The target is imidazole glycerol phosphate synthase subunit HisH, from the Terrabacteria group: MCLAVPAKVVEIKDQLAAVELNGVRRAASLMLLPEAKLGDYVLVHAGFAMQIVEAEEAERIEALRAEMRGAPRTVEHIL

The starting design is a helical minibinder of 69 residues: SDEDEVMAEFNALSPELQAKVMAEFDKHWGSAVDFFRKNPEVLAEYSEERSPEAIFVMLMATLIIRVQQ

Modelled complex:
Amino acid sequence: MCLAVPAKVVEIKDQLAAVELNGVRRAASLMLLPEAKLGDYVLVHAGFAMQIVEAEEAERIEALRAEMRGAPRTVEHIL
Amino acid sequence: SDEDEVMAEFNALSPELQAKVMAEFDKHWGSAVDFFRKNPEVLAEYSEERSPEAIFVMLMATLIIRVQQ
């Protein structure tokens, strides 16, 4: 039902991570993924990093998410 | 409500998946409450409410997805 958001771990302090997607940083908890390390790609849902994925998988998931949402402002920029 | 929605999703899981969700919930609930009390700005990114009920919804929704992967 809910879509998890792929993001790269760019900073870790204790169980708090900064994750990044498309230049935007968000905070997430690593309590469900204590093994996550800097540079890992993770799926984030509702404030939790829940799964480590390969970079290629993260890219595929983000491409699917973008396709499902439609690209906001895309009409303005495509034409 | 958000609580009702997450419980409906939980109830739709197989008994095996329900058991896995509950085991993970029991394992992490206290830590989740403690984490968001110490990091209220993180909670604010994901919920308008700063309450144990919001934390419950966030953890349960995540675990429901996680056990199906």
């Amino acid at each position: 039902m809910c879509l998890a958001v792929p993001a790269k771990v760019v900073e870790i302090k204790d169980q708090l991570a900064a994750v990044e997607l498309n230049g935007v940083r968000r905070a997430a908890s690593l309590m469900l993924l204590p093994e996550a390390k800097l540079g890992d790609y993770v799926l984030v849902h509702a404030g939790f990093a829940m799964q480590i994925v390969e970079a290629e998988e993260a890219e595929r998931i983000e491409a699917l998410r973008a396709e499902m949402r439609g690209a906001p402002r895309t009409v303005e920029h495509i034409l | 409500s958000d609580e009702d929605e997450v419980m409906a999703e939980f109830n739709a899981l197989s008994p095996e998946l329900q058991a896995k969700v509950m085991a993970e919930f029991d394992k992490h609930w206290g830590s989740a409450v403690d984490f968001f009390r110490k990091n209220p700005e993180v909670l604010a990114e994901y919920s308008e409410e700063r309450s144990p009920e919001a934390i419950f919804v966030m953890l349960m929704a995540t675990l429901i997805i996680r056990v199906q992967q």

The target's site includes Leu16, Arg26, Ala27, Ser29, His45, Phe48 and Met50 on strands, and Gln15, Met31, Leu32, Ala46 and Gly47 on loops. The binder meets it mainly through helices 2, 3 and 4. All structures and outcomes here are computed, and none is measured in an assay. Each round makes substitutions in the parent, the best binder so far.

## Round 1: position 66

Problem: True or false: Arg66Lys would cost the binder some predicted binding.

Solution: False; predicted binding is retained. On helix 4, Arg66 lies against the target's Leu32 and hydrogen-bonds to its backbone. Lysine still touches Leu32 but bonds to the backbone of the target's Met50, apparently an even trade between long, positive side chains. The parent keeps arginine.

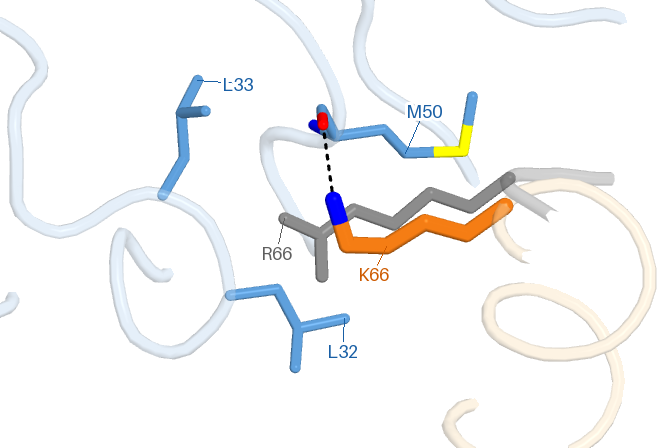
Arg66Lys near the target's Leu32 and Met50, with the old side chain gray, the new one orange and target residues blue. Only one of the repeated predictions is pictured each time, with dashes for its possible hydrogen bonds; the text counts only contacts that most of the models share.

## Round 2: position 58

Problem: How would you characterise the impact of Met58Asn on the bound state?

Solution: The modelled bound state is destabilised. Both side chains reach from helix 4 to the target's Ala46, so the contacts alone do not explain the loss. A short, polar amide probably covers alanine less well than methionine does. Met58 stays.

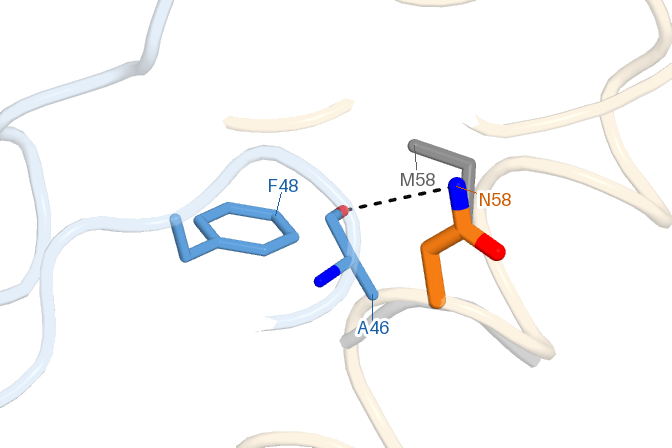
Met58Asn beside the target's Ala46 and Phe48.

## Round 3: position 46

Problem: Good or bad for binding: Tyr46Ile?

Solution: Very bad, as predicted. Tyr46, on helix 3, rests on the target's Ala46 and Gly47 and hydrogen-bonds to its Ala27 backbone. The variant cannot be placed reliably, plausibly because isoleucine has neither the flat ring nor the hydroxyl. Tyr46 stays.

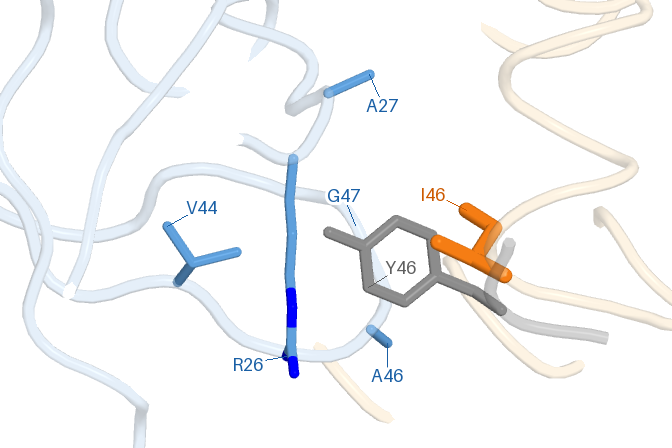
Tyr46Ile with the target's Ala27, Ala46 and Gly47.

## Round 4: position 32

Problem: True or false: Ala32His would weaken predicted binding.

Solution: True, and the predicted loss is large. Ala32, on helix 2, sits against the target's Met31. With histidine, no dependable complex emerges, suggesting that a bulky, polar ring does not fit where a methyl group does. The parent is unchanged.

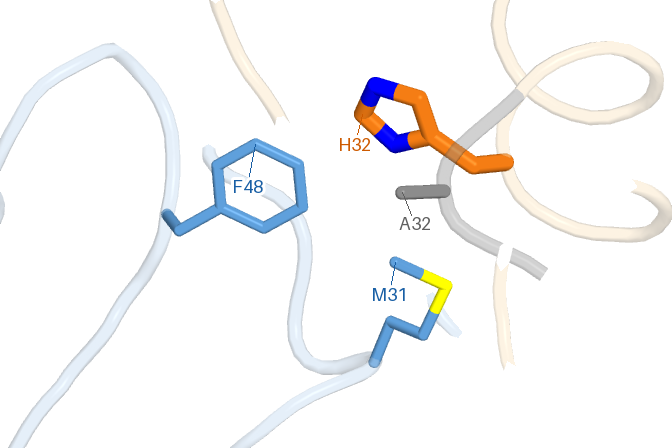
Ala32His next to the target's Met31 and Phe48.

## Round 5: position 58

Problem: What does Met58Thr do to the bound state?

Solution: The modelled bound state is strongly destabilised. Methionine contacts the target's Ala46, whereas threonine leaves the binder's placement uncertain. Like asparagine, it is shorter and more polar, and its branching may also strain helix 4. Met58 stays again.

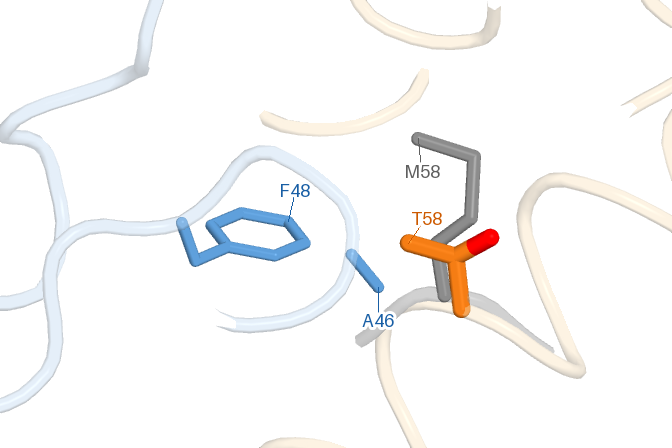
Met58Thr beside the target's Ala46 and Phe48.

## Round 6: positions 36, 61 and 66

Problem: Good or bad for binding: Phe36Tyr, Ala61Leu and Arg66Glu together?

Solution: Very bad, in the prediction. In the parent, Phe36 on helix 2 meets the target's Phe48, Ala61 on helix 4 grazes its His45, and Arg66 bonds to its Leu32 backbone. The variant has no trustworthy placement. Leucine may crowd His45, and glutamate cannot donate arginine's hydrogen bond, but the effects cannot be separated. None is kept.

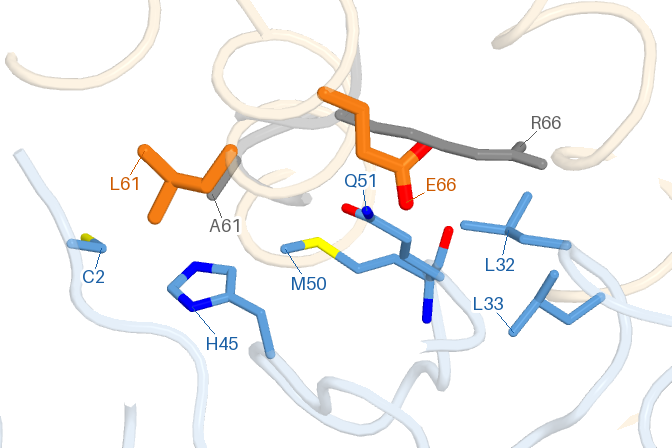
Arg66Glu and Ala61Leu, laid onto the parent's pose, near the target's Leu32, His45 and Met50.

## Round 7: position 65

Problem: True or false: Ile65Met would cost the binder some predicted binding.

Solution: False; it gains predicted binding. Ile65, on helix 4, touches the target's His45 and Met50. Methionine keeps both and reaches the target's Ala4, while the binder's Gln69 settles against Met50. A longer, flexible chain seems to fill this patch better. This variant becomes the parent.

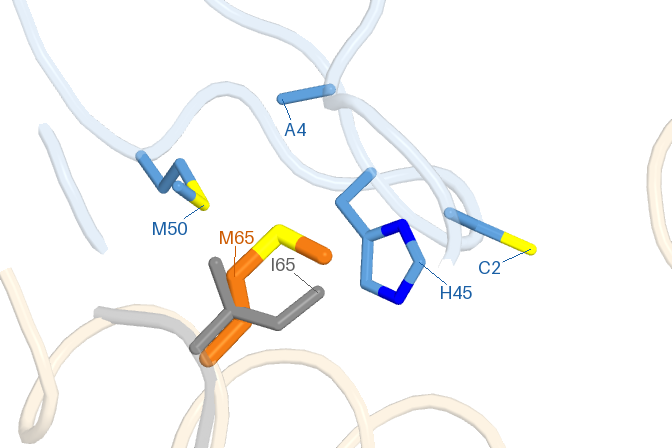
Ile65Met among the target's Ala4, His45 and Met50.

## Round 8: positions 46, 59 and 65

Problem: How would you characterise the joint impact of Tyr46His, Leu59Phe and Met65Leu on the bound state?

Solution: The modelled bound state is severely destabilised, with no reliable arrangement. Histidine may fall short of tyrosine's bond to the target's Ala27, and leucine of methionine's reach to its Ala4. Phenylalanine could crowd the target's Leu32 and Phe48, where Leu59 of helix 4 sits. The cause is unresolved, and the parent stands.

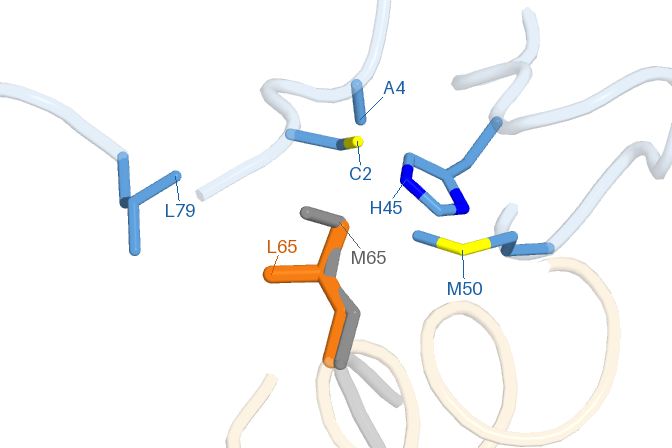
Met65Leu among the target's Ala4, His45 and Met50.

## Round 9: position 36

Problem: Good or bad for binding: Phe36Tyr alone?

Solution: Neither good nor bad, as computed. The ring stays on the target's Phe48, and the new hydroxyl bonds to its Gly47 backbone. The binder's Glu45 also gains a salt bridge and a backbone hydrogen bond with the target's Arg26. These polar contacts may only repay the cost of shedding water. Phe36 stays, though tyrosine now looks an unlikely sole cause of the loss in round 6.

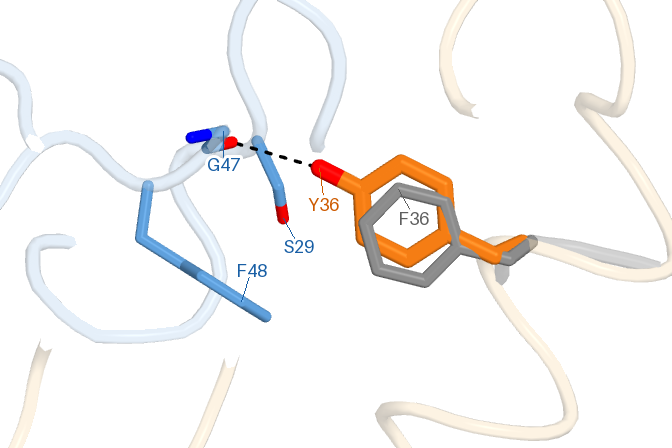
Phe36Tyr with the target's Gly47 and Phe48.

## Round 10: positions 62 and 66

Problem: True or false: Thr62Leu with Arg66Leu would weaken predicted binding.

Solution: True, predicted binding falls sharply. Thr62, on helix 4, nestles among the target's Leu32, Phe48 and Met50 and bonds to its His45 backbone, while Arg66 bonds to its Leu32 backbone. Leucine side chains can make neither bond, which may explain why no convincing complex is found. Either change could be responsible, and both are dropped.

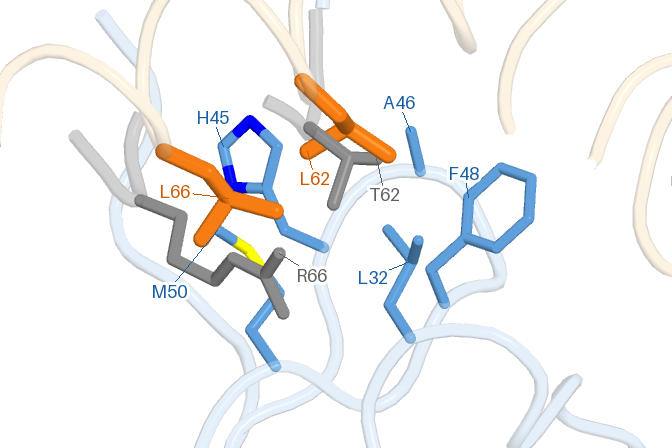
Thr62Leu and Arg66Leu near the target's Leu32, His45, Phe48 and Met50.

## Round 11: positions 39 and 61

Problem: How do Asn39Phe and Ala61Ser together affect the bound state?

Solution: The modelled bound state is stabilised. Asn39, in the loop after helix 2, only brushes the target's Leu16, whereas phenylalanine lies against that nonpolar side chain. Serine turns alanine's glancing contact with the target's His45 into a hydrogen bond while adding little bulk. Either or both may help, and both enter the parent.

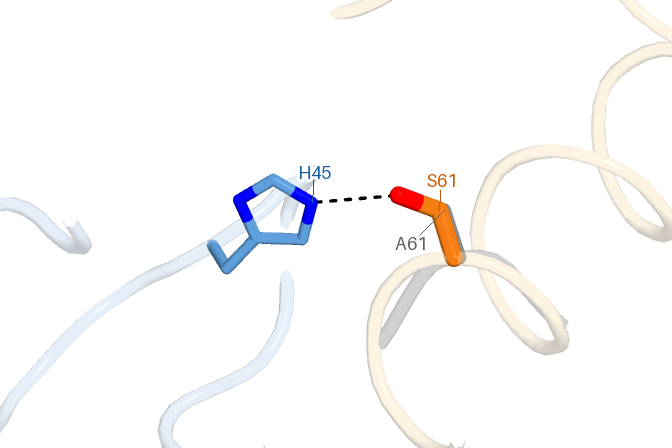
Ala61Ser beside the target's His45.

## Round 12: positions 35, 46 and 69

Problem: Good or bad for binding: Phe35Met, Tyr46Phe and Gln69Leu together?

Solution: Very bad, by prediction. On helix 2, Met35 keeps the target's Leu16, Ser29 and Met31 but loses Gln15. Phe46 stays on the target's Ala46 and Gly47 but loses Arg26 and the Ala27 hydrogen bond. Leu69, at the binder's end, moves from the target's Met50 to Gln51, and the binder's Val42 shifts from Ala27 to Leu16. The missing hydroxyl is a plausible cause, but is not tested alone. The parent stands.

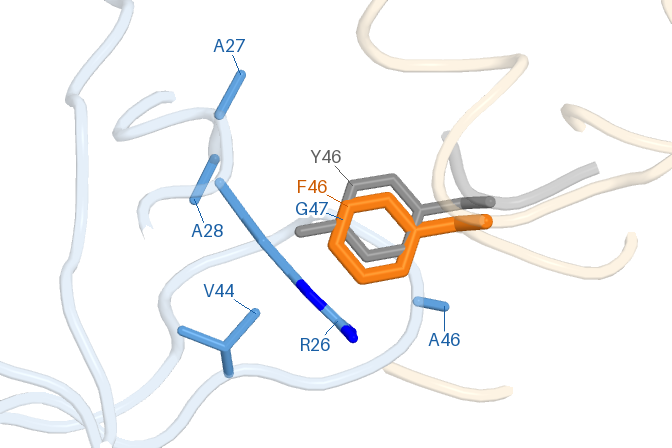
Tyr46Phe with the target's Arg26, Ala27, Ala46 and Gly47.

## Round 13: positions 28 and 35

Problem: True or false: His28Phe with Phe35Gln would cost the binder some predicted binding.

Solution: True, predicted binding is lost. His28, on helix 2, touches the target's Leu32, and phenylalanine adds its Met31. Gln35 still touches the target's Leu16 and Met31, and hydrogen-bonds to Ser29 and the Gln15 backbone. These bonds may not make up for losing a broad ring, though His28Phe could share the blame. Neither is kept.

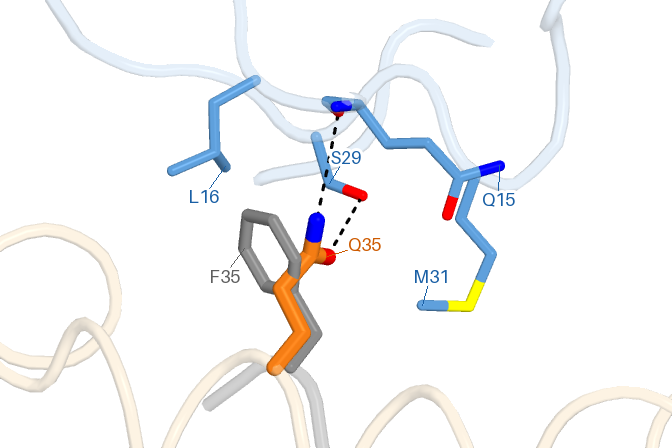
Phe35Gln among the target's Gln15, Leu16, Ser29 and Met31.

## Round 14: position 35

Problem: How would you characterise the impact of Phe35Ile on the bound state?

Solution: The modelled bound state is destabilised. Isoleucine holds the target's Gln15 and Leu16 but misses Ser29 and Met31, although the binder's His28 picks up Met31. Being nonpolar seems insufficient here without the ring's breadth. Phe35 stays.

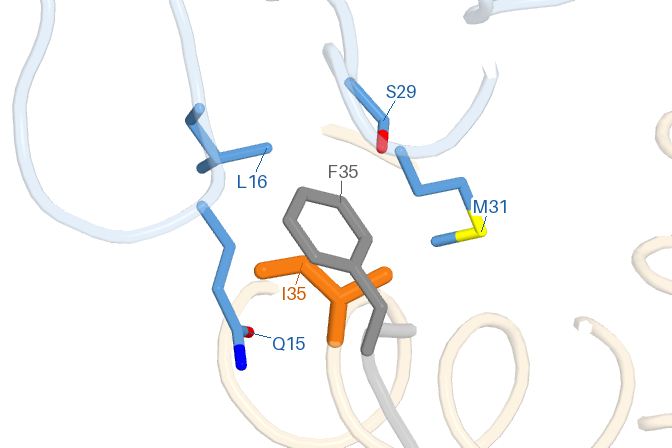
Phe35Ile among the target's Gln15, Leu16, Ser29 and Met31.

## Round 15: positions 45, 59 and 62

Problem: Good or bad for binding: Glu45Asp, Leu59Asp and Thr62Asn together?

Solution: Very bad, as modelled, and the binder's position becomes uncertain. Glu45, on helix 3, forms a salt bridge with the target's Arg26 that the shorter aspartate may struggle to keep. Asp59 and Asn62 would bring a charge and an amide against the target's oily Leu32 and Phe48. Any of these could hurt, and none is kept.

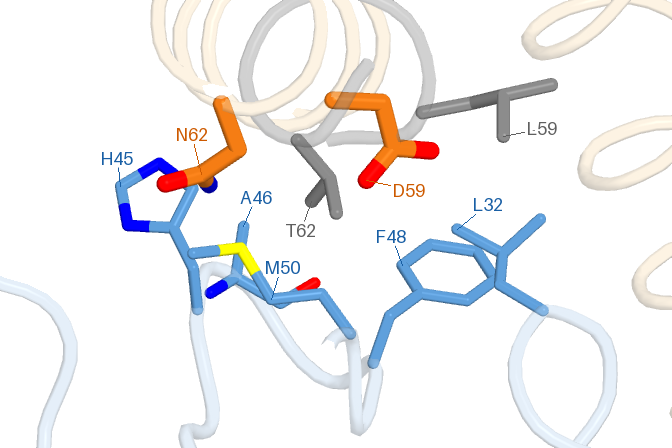
Thr62Asn and Leu59Asp, laid onto the parent's pose, near the target's Leu32, His45 and Phe48.

## Round 16: positions 2, 25 and 50

Problem: True or false: Asp2Ser, Phe25Leu and Arg50Pro together would weaken predicted binding.

Solution: False; predicted binding improves. Binder positions 2 and 50 lie in loops and 25 in helix 2, and none steadily touches the target before or after. The binder's Glu45 even loses its bond to the target's Ala27 backbone, so contacts do not explain the gain. An effect on the binder's own fold is possible. All three are carried forward.

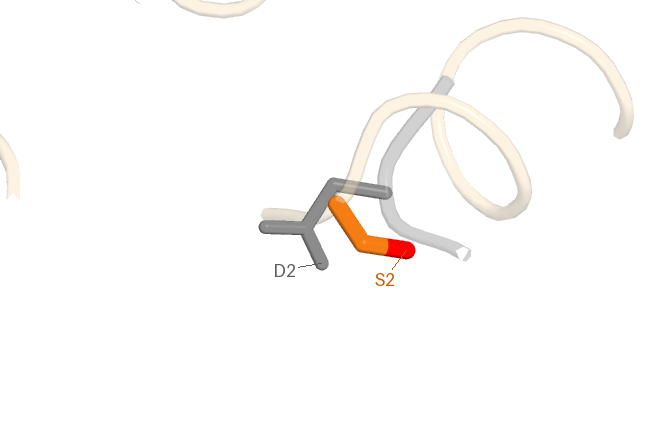
Asp2Ser, with no target residue close enough to be drawn.

## The resulting design

The best design overall is: SSEDEVMAEFNALSPELQAKVMAELDKHWGSAVDFFRKFPEVLAEYSEEPSPEAIFVMLMSTLIMRVQQ

It carries Asp2Ser, Phe25Leu, Asn39Phe, Arg50Pro, Ala61Ser and Ile65Met. Its predicted binding is far better than the starting design's, and its interface is modelled with confidence.

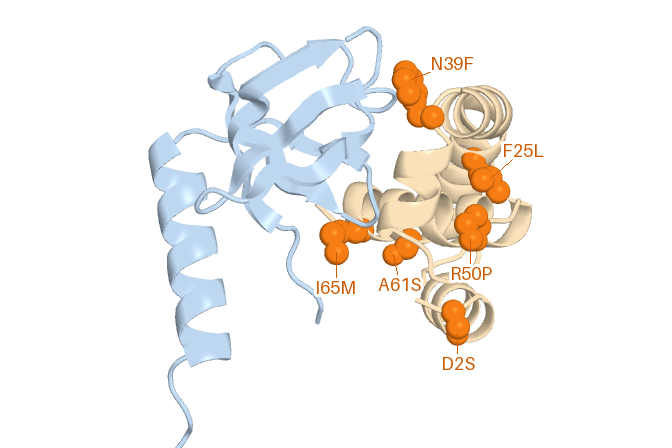
The final complex, with the target pale blue, the binder pale orange and the side chains that differ from the start as orange spheres.

## What this target wants

On helix 4, the predictions favor methionine at 58 against the target's Ala46, and at 65 reaching its Ala4, His45 and Met50. Leu59, Thr62 and Leu63 cover the target's Leu32, with threonine also bonding to the target's backbone, though 59 and 62 change only in combinations and 63 is untested. Position 66 accepts arginine or lysine.

On helices 2 and 3, they favor a small side chain at 32, a broad aromatic ring at 35, phenylalanine or tyrosine at 36, and tyrosine at 46 to bond with the target's Ala27 backbone. Phe39 against the target's Leu16 and Ser61 at its His45 are favored as a pair. At the edge, the binder's Lys38 and Glu45 form modelled salt bridges with the target's Asp14 and Arg26.

The predictions argue against bulk at 32, short polar residues at 58, and isoleucine at 35 or 46. Combinations that put charge at 59, or remove hydrogen bonding at 46, 62 or 66, also fare poorly. Extra hydrogen bonds do not guarantee a predicted gain, so the favored binder covers the target's nonpolar patches closely while keeping its existing side-chain bonds to the exposed backbone.